# Substitutions in a minibinder designed against ClpS

The target is the Clp protease protein ClpS from a Bacteroidales bacterium.

Target sequence: MRGTPRDLPSDKYHGQYQSVDTYNLVLFNDDVNSFDFIIENLIHICEHTPVQAEQCTVIAHYKGKCDVKLGSYDQLSVLKREFDLKGITTSICENY

Starting sequence of the 93-residue minibinder: SRYAERVFSLVSEVVSIIRAGEVVPAEKVREAIRALEAYIAASRDPEEKVILKLLRALAKWYARYGPGNPEGALDAAQVLEARLRDLDALLRQ

Folding the sequences together gives this model.
Amino acid sequence: MRGTPRDLPSDKYHGQYQSVDTYNLVLFNDDVNSFDFIIENLIHICEHTPVQAEQCTVIAHYKGKCDVKLGSYDQLSVLKREFDLKGITTSICENY
Amino acid sequence: SRYAERVFSLVSEVVSIIRAGEVVPAEKVREAIRALEAYIAASRDPEEKVILKLLRALAKWYARYGPGNPEGALDAAQVLEARLRDLDALLRQ
Repeated sequence: MRGTPRDLPSDKYHGQYQSVDTYNLVLFNDDVNSFDFIIENLIHICEHTPVQAEQCTVIAHYKGKCDVKLGSYDQLSVLKREFDLKGITTSICENY
Repeated sequence: SRYAERVFSLVSEVVSIIRAGEVVPAEKVREAIRALEAYIAASRDPEEKVILKLLRALAKWYARYGPGNPEGALDAAQVLEARLRDLDALLRQ
């Protein structure tokens, strides 16, 4: 068991960037793909529970977009590529 | 309406079986999905259609993944119940 924080002592210059998770993957409203397709892919790609995936789908539908995953840019880039292959529109934005 | 009564009956039964800790028979899930599709096709209310499409999405998810995922199935049942309440509230307006 590693008892040390995953934030490691190098937090000093990553602390400037909140060295944990600094980005959001954002799902946009989609008039092309069905809700079941979006929900299924949120569960598989973002590891959402059915509750999370449904909530995000509803928010994106009514508000135009929804944050669906926090992570590093590199982690989210992998997920964005998977969404791109499915024709689902996402972007990676800084997490404020 | 006749569509609403059928959807409430079938989806409520799916939820009840899941909450009892049991696997819903595949034919019963398919029956619920068909009822949802018929109601979606008949509906002229966009807000009603959104609710119905969300119910269908969770029922379809259950049909494919729910039997092998008891925890996910309970989550899906929670969503199904909440959306049935929304449908009921909408129809009472």

All structures and effects on binding described here are computational predictions, not measurements.

(1) The first trial combines Leu54→Thr and Ala76→Tyr. The binder's Leu54, in helix 3, packs against target Phe35, Glu54 and Val58, while Ala76, in helix 4, grazes target Pro50. Predicted affinity after these substitutions is greatly reduced, and the starting design remains the running best. No reliable bound arrangement emerges. Lost hydrophobic packing or crowding by tyrosine could be responsible, but the two cannot be separated.

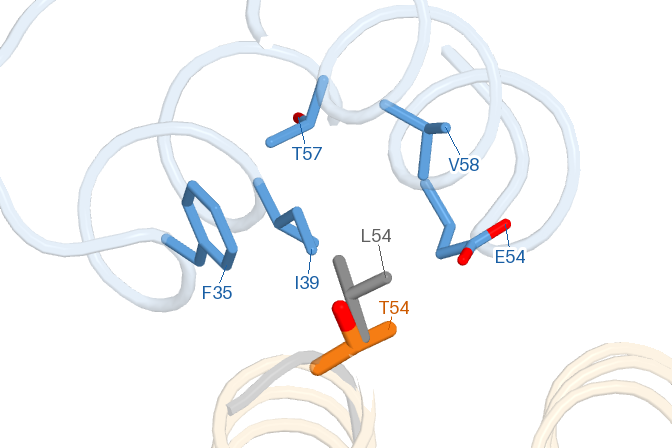
Leu54→Thr laid onto the earlier design's pose, with the old side chain gray, the new one orange, and target Phe35, Ile39, Glu54, Thr57 and Val58 blue. Throughout, dashed lines are the polar contacts of just the one model drawn; the discussion ignores those that don't recur across predictions.

(2) Asp75→Ala removes the carboxylate from a helix 4 residue that rests against target Pro50 and Val51. With alanine in place, the target is predicted to be engaged far worse than by the running best. The binder cannot be placed with confidence, which suggests that this spot favors a short polar side chain over a bare methyl group.

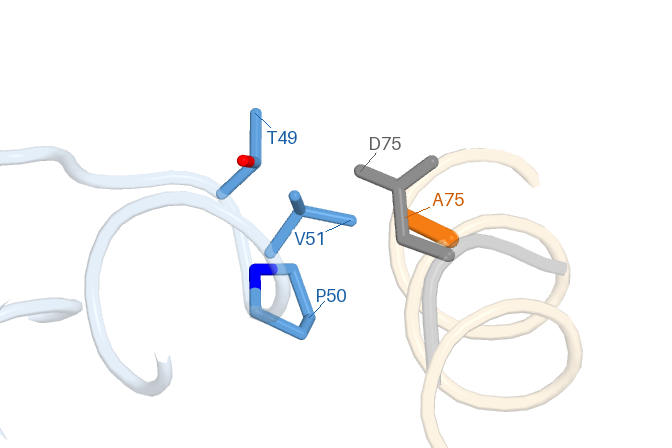
Asp75→Ala beside target Thr49, Pro50 and Val51.

(3) Asp75→Tyr and Ala76→Leu enlarge neighboring binder residues, the first lying against target Pro50 and Val51 and the second just reaching Pro50. Following these substitutions, the modelled complex shows severely impaired binding. Its geometry is uncertain, but helix 4 may pass too close to the target to accept the combined bulk.

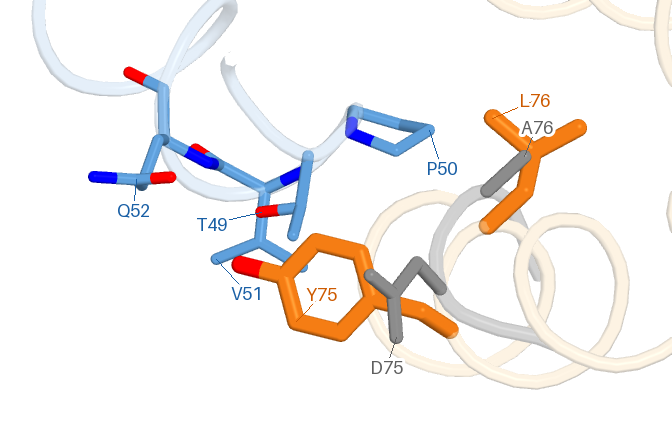
Asp75→Tyr and Ala76→Leu laid onto the earlier design's pose, with target Thr49, Pro50, Val51 and Gln52.

(4) Arg64→Leu replaces a helix 3 residue that forms a salt bridge with target Glu40. The binder with this substitution is expected to bind far less avidly than the running best. No dependable pose is found. Leucine cannot pair with a carboxylate, so loss of the salt bridge is the likely cause.

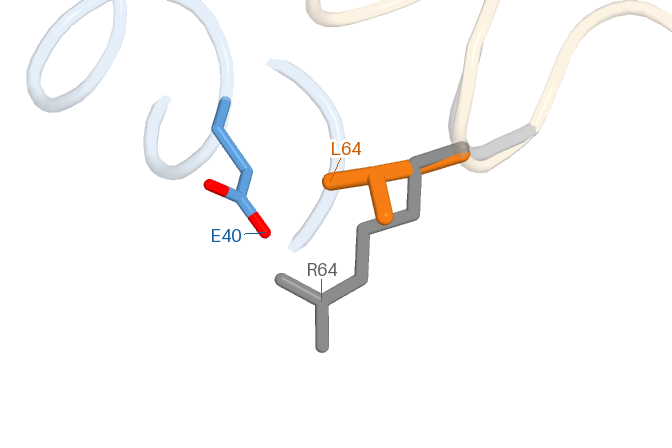
Arg64→Leu laid onto the earlier design's pose, with target Glu40.

(5) Val50→Met lengthens a helix 3 side chain that sits against the target's aromatic Phe35, His61 and Tyr62. Computed affinity after the substitution falls sharply, and the binder has no well-defined position on the target. Methionine is also hydrophobic, so the difficulty probably lies in exchanging a compact, branched shape for a long, flexible one.

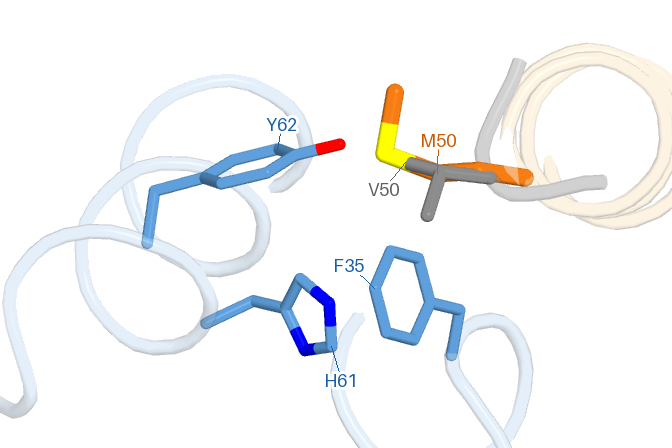
Val50→Met beside target Phe35, His61 and Tyr62.

(6) Tyr65→His alters a helix 3 residue that hydrogen-bonds to target Glu40 and packs against both Glu40 and His44. With histidine in place, the target is predicted to be engaged better than by the running best, and the substitution is carried forward. His65 keeps the hydrogen bond but gives up the packing. The polar interaction appears to be what matters here, although the contacts do not explain why the smaller ring is preferred.

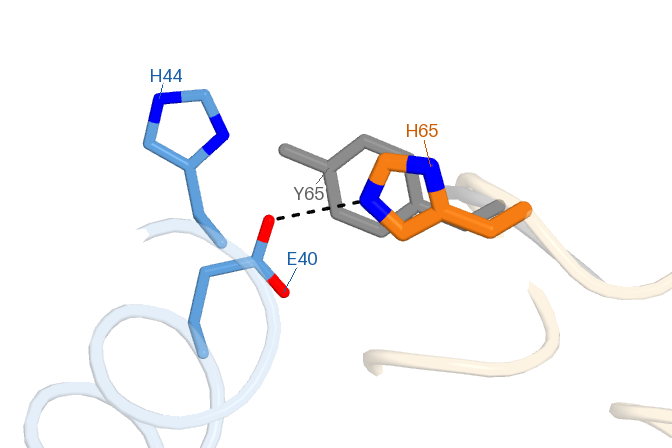
Tyr65→His beside target Glu40 and His44.

(7) Val50→Trp puts the largest side chain at a binder position that, in the new running best, contacts target Phe35 and His61. Following this substitution, the complex shows much weaker predicted binding. There is no trustworthy pose to inspect, but the indole plausibly needs more room than the target's aromatic rings leave.

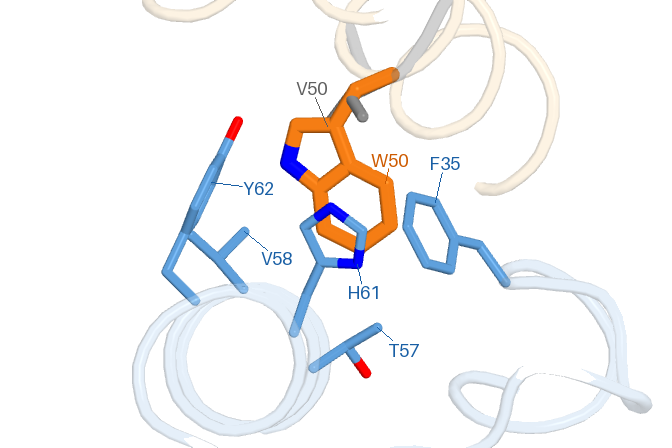
Val50→Trp laid onto the earlier design's pose, with target Phe35, Thr57, Val58, His61 and Tyr62.

(8) Phe8→Leu changes a helix 1 residue that makes no persistent contact with the target. The resulting binder is predicted to bind far less avidly than the running best. Leu8 makes no such contact either, so the interface offers no explanation. The phenyl ring may help to hold the binder's own helices in position.

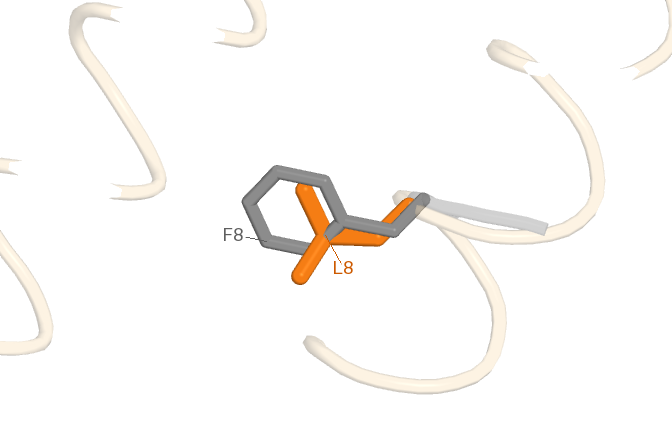
Phe8→Leu, with no target residue close enough to be drawn.

(9) Gly72→Glu adds a charged side chain in helix 4, where glycine only brushes target Pro50. Modelled affinity after the substitution is much lower, and the bound arrangement becomes uncertain. Glutamate may crowd the proline, or the binder's backbone may need the conformational freedom of glycine.

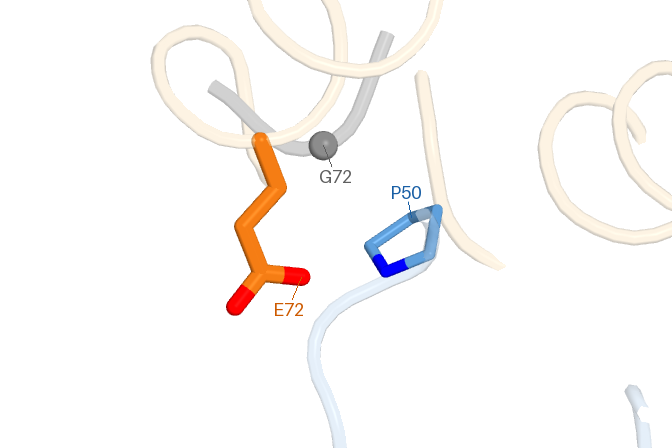
Gly72→Glu beside target Pro50.

(10) Val29→Thr and Tyr39→Ala alter two residues of the binder's helix 2, neither in stable contact with the target. With both in place, predicted engagement of the target is better than for the running best, and they are carried forward alongside His65. The new residues also stay out of the interface, so contacts do not account for the gain. An adjustment within the helical bundle is possible, and neither substitution can be credited alone.

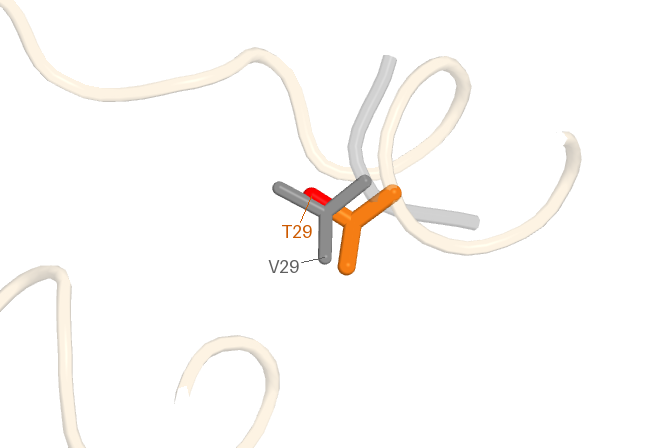
Val29→Thr, with no target residue close enough to be drawn.

(11) Ala57→Met and Gln78→Trp add bulk to helices 3 and 4, respectively. Ala57 lies against target Phe35 and Asp36, whereas Gln78 has only marginal contact with target Val51. Following the pair, the complex shows greatly impaired binding in the prediction, and no convincing pose remains. Alanine may allow a close approach that methionine blocks, although the tryptophan could equally be responsible.

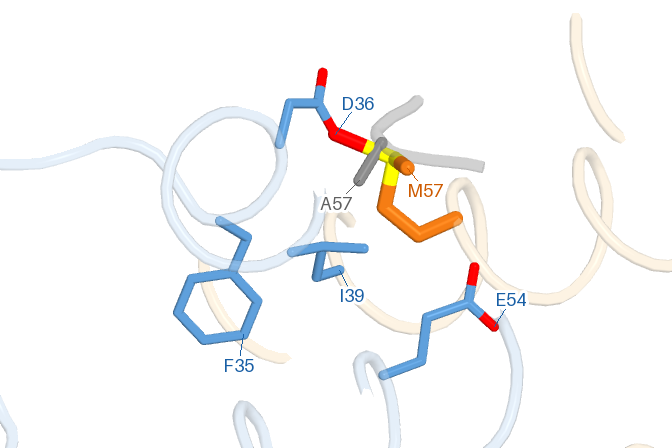
Ala57→Met beside target Phe35, Asp36, Ile39 and Glu54.

(12) Val50→Leu and Arg64→Lys each preserve the chemical class of the side chain. In the running best, Val50 touches target Phe35, His61 and Tyr62, and Arg64 pairs with target Glu40. The binder with both substitutions is expected to bind much less avidly than the running best. Leu50 meets the same residues and Lys64 retains the salt bridge, so no lost partner explains the result. The finer geometry of either side chain may matter.

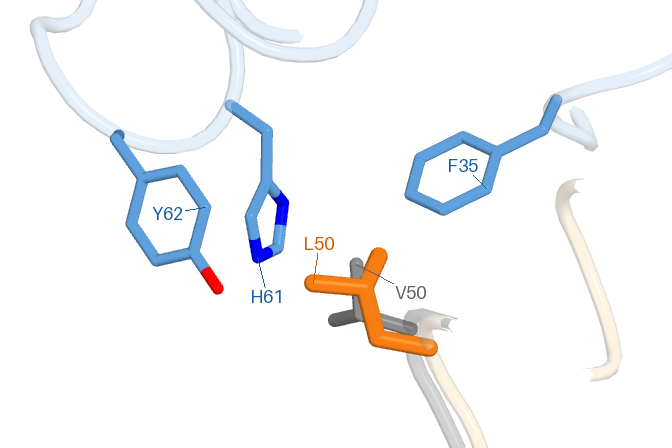
Val50→Leu beside target Phe35, His61 and Tyr62.

(13) Leu54→His places a polar ring where the binder's leucine nestles against target Phe35, Glu54 and Val58. Predicted affinity after this substitution drops steeply, and the binder cannot be reliably positioned. The phenylalanine and valine present a nonpolar surface, which probably suits an aliphatic side chain better than an imidazole that needs hydrogen-bonding partners.

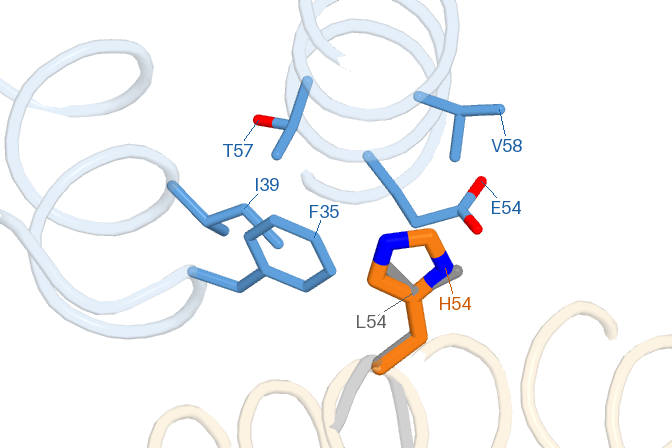
Leu54→His laid onto the earlier design's pose, with target Phe35, Ile39, Glu54, Thr57 and Val58.

(14) Arg30→Glu reverses the charge of a helix 2 residue with no lasting target contact. This binder is predicted to bind about as avidly as the running best, and the substitution is not retained. Glu30 likewise has no steady partner on the target, which probably explains why the sign of the charge makes little difference.

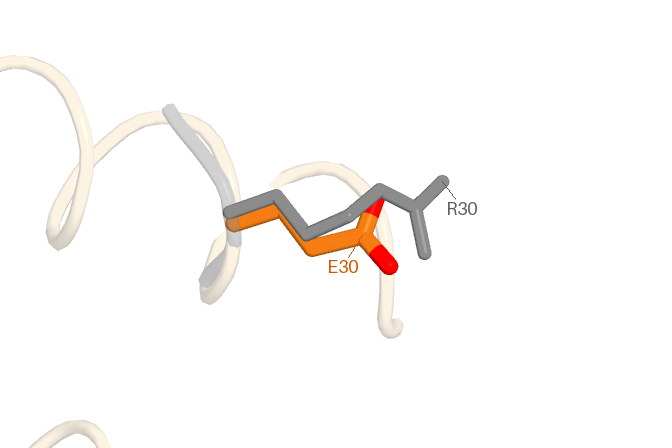
Arg30→Glu, with no target residue close enough to be drawn.

(15) Asp75→Tyr now appears alone, replacing the binder aspartate that abuts target Pro50 and Val51. With tyrosine in place, modelled engagement of the target is far poorer than for the running best. As in trial 3, no credible pose results. Tyrosine is thus disfavored even without leucine at position 76, probably because its ring is too large for the space.

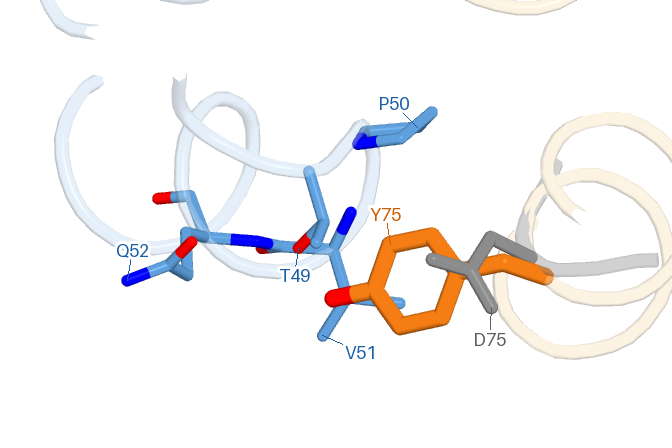
Asp75→Tyr laid onto the earlier design's pose, with target Thr49, Pro50, Val51 and Gln52.

(16) Asp75→Ser exchanges the same aspartate, still against target Pro50 and Val51, for a small, neutral, polar residue. Following the substitution, the complex shows improved predicted binding, and this design becomes the running best. Ser75 stays against Pro50 and forms a hydrogen bond to the backbone of Val51. The binder's Leu58 and Ala76 gain packing with target Pro50, as does Gln78 with target Val51, while the binder's Val50 loses contact with target Tyr62. Serine seems to let helix 4 settle closer while offering a hydroxyl, which alanine lacks and tyrosine carries on too large a frame.

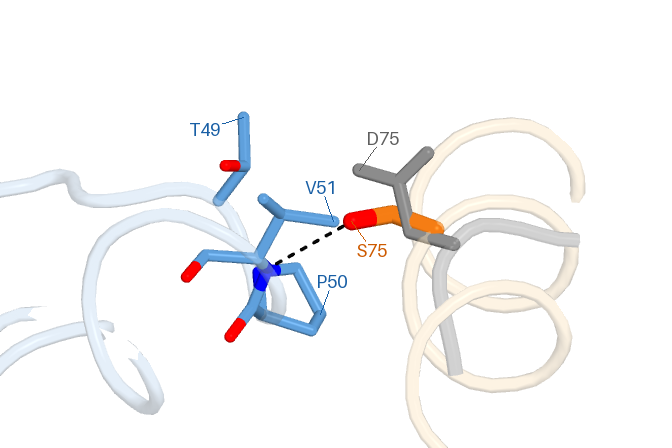
Asp75→Ser beside target Thr49, Pro50 and Val51.

(17) Val50→Phe and Ala76→Met enlarge two binder residues, the valine touching target Phe35 and His61 and the alanine touching target Pro50. Computed affinity after the pair is greatly reduced. Phe50 keeps the valine's partners and adds target Val58 and Tyr62, and Met76 remains on Pro50. However, the binder's Leu54, Leu58 and Trp61 lose their packing with target Glu54, Pro50 and Ile43, respectively. One or both larger side chains may prop helix 3 away from the target, trading a broad fit for local contacts.

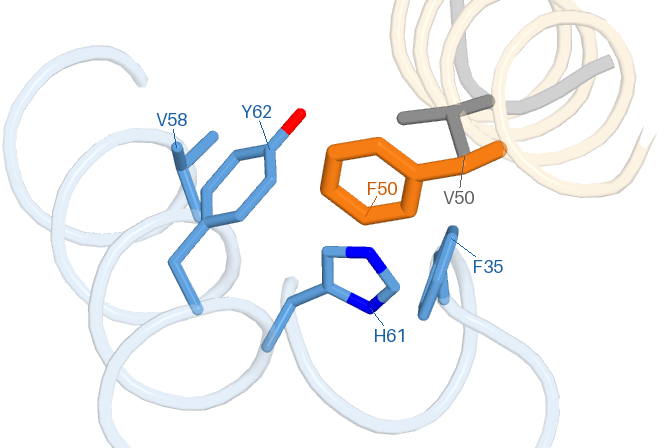
Val50→Phe beside target Phe35, Val58, His61 and Tyr62.

(18) Val50→Ala trims the binder side chain that meets target Phe35 and His61. With alanine in place, the target is expected to be engaged far less well than by the running best. No bound arrangement is predicted with confidence. Alanine probably leaves unfilled a space that methionine and tryptophan overfill.

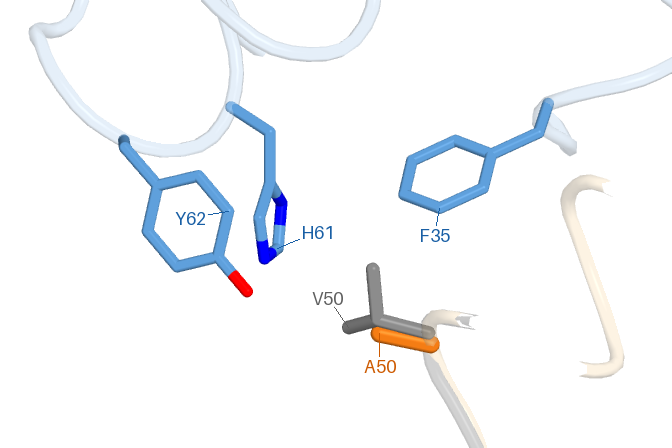
Val50→Ala laid onto the earlier design's pose, with target Phe35, His61 and Tyr62.

The best design overall is that of trial 16, which carries Val29→Thr, Tyr39→Ala, Tyr65→His and Asp75→Ser. Its predicted binding is far better than that of the starting design, and its interface is modelled with confidence.

Final sequence: SRYAERVFSLVSEVVSIIRAGEVVPAEKTREAIRALEAAIAASRDPEEKVILKLLRALAKWYARHGPGNPEGALSAAQVLEARLRDLDALLRQ

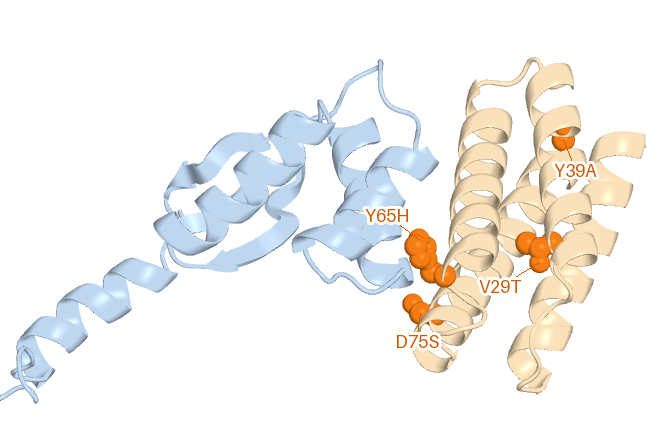
The whole final complex, with the target pale blue, the binder pale orange and the side chains that differ from the start as orange spheres.

The predictions favor a binder that meets ClpS through helices 3 and 4. In helix 3, Val50, Lys53, Leu54 and Ala57 gather around target Phe35, with a compact, branched side chain preferred at position 50 and an aliphatic one at 54. Leu58 and Trp61 extend this nonpolar face over target Ile39, Ile43 and Pro50. The target's acidic residues are met by basic or hydrogen-bonding partners on the binder: Asp36 by Lys60, Glu40 by Arg64 and His65, and Glu54 by Arg83. In helix 4, position 75 is best served by a small polar residue that can bond to the backbone of target Val51, while Ala76, Gln78 and Val79 supply the surrounding packing. The roles of binder positions 53, 58, 60, 61, 79 and 83 rest on modelled contacts alone, since none is varied.

The predictions disfavor enlarging or shrinking the binder's Val50, placing a polar ring at 54, removing the charge at 64, introducing glutamate at 72, and using alanine or tyrosine at 75. Added bulk at 57, 76 and 78 is also suspect, although it is tested only in combination. Away from the interface, they favor keeping Phe8 and adopting Thr29 and Ala39 together.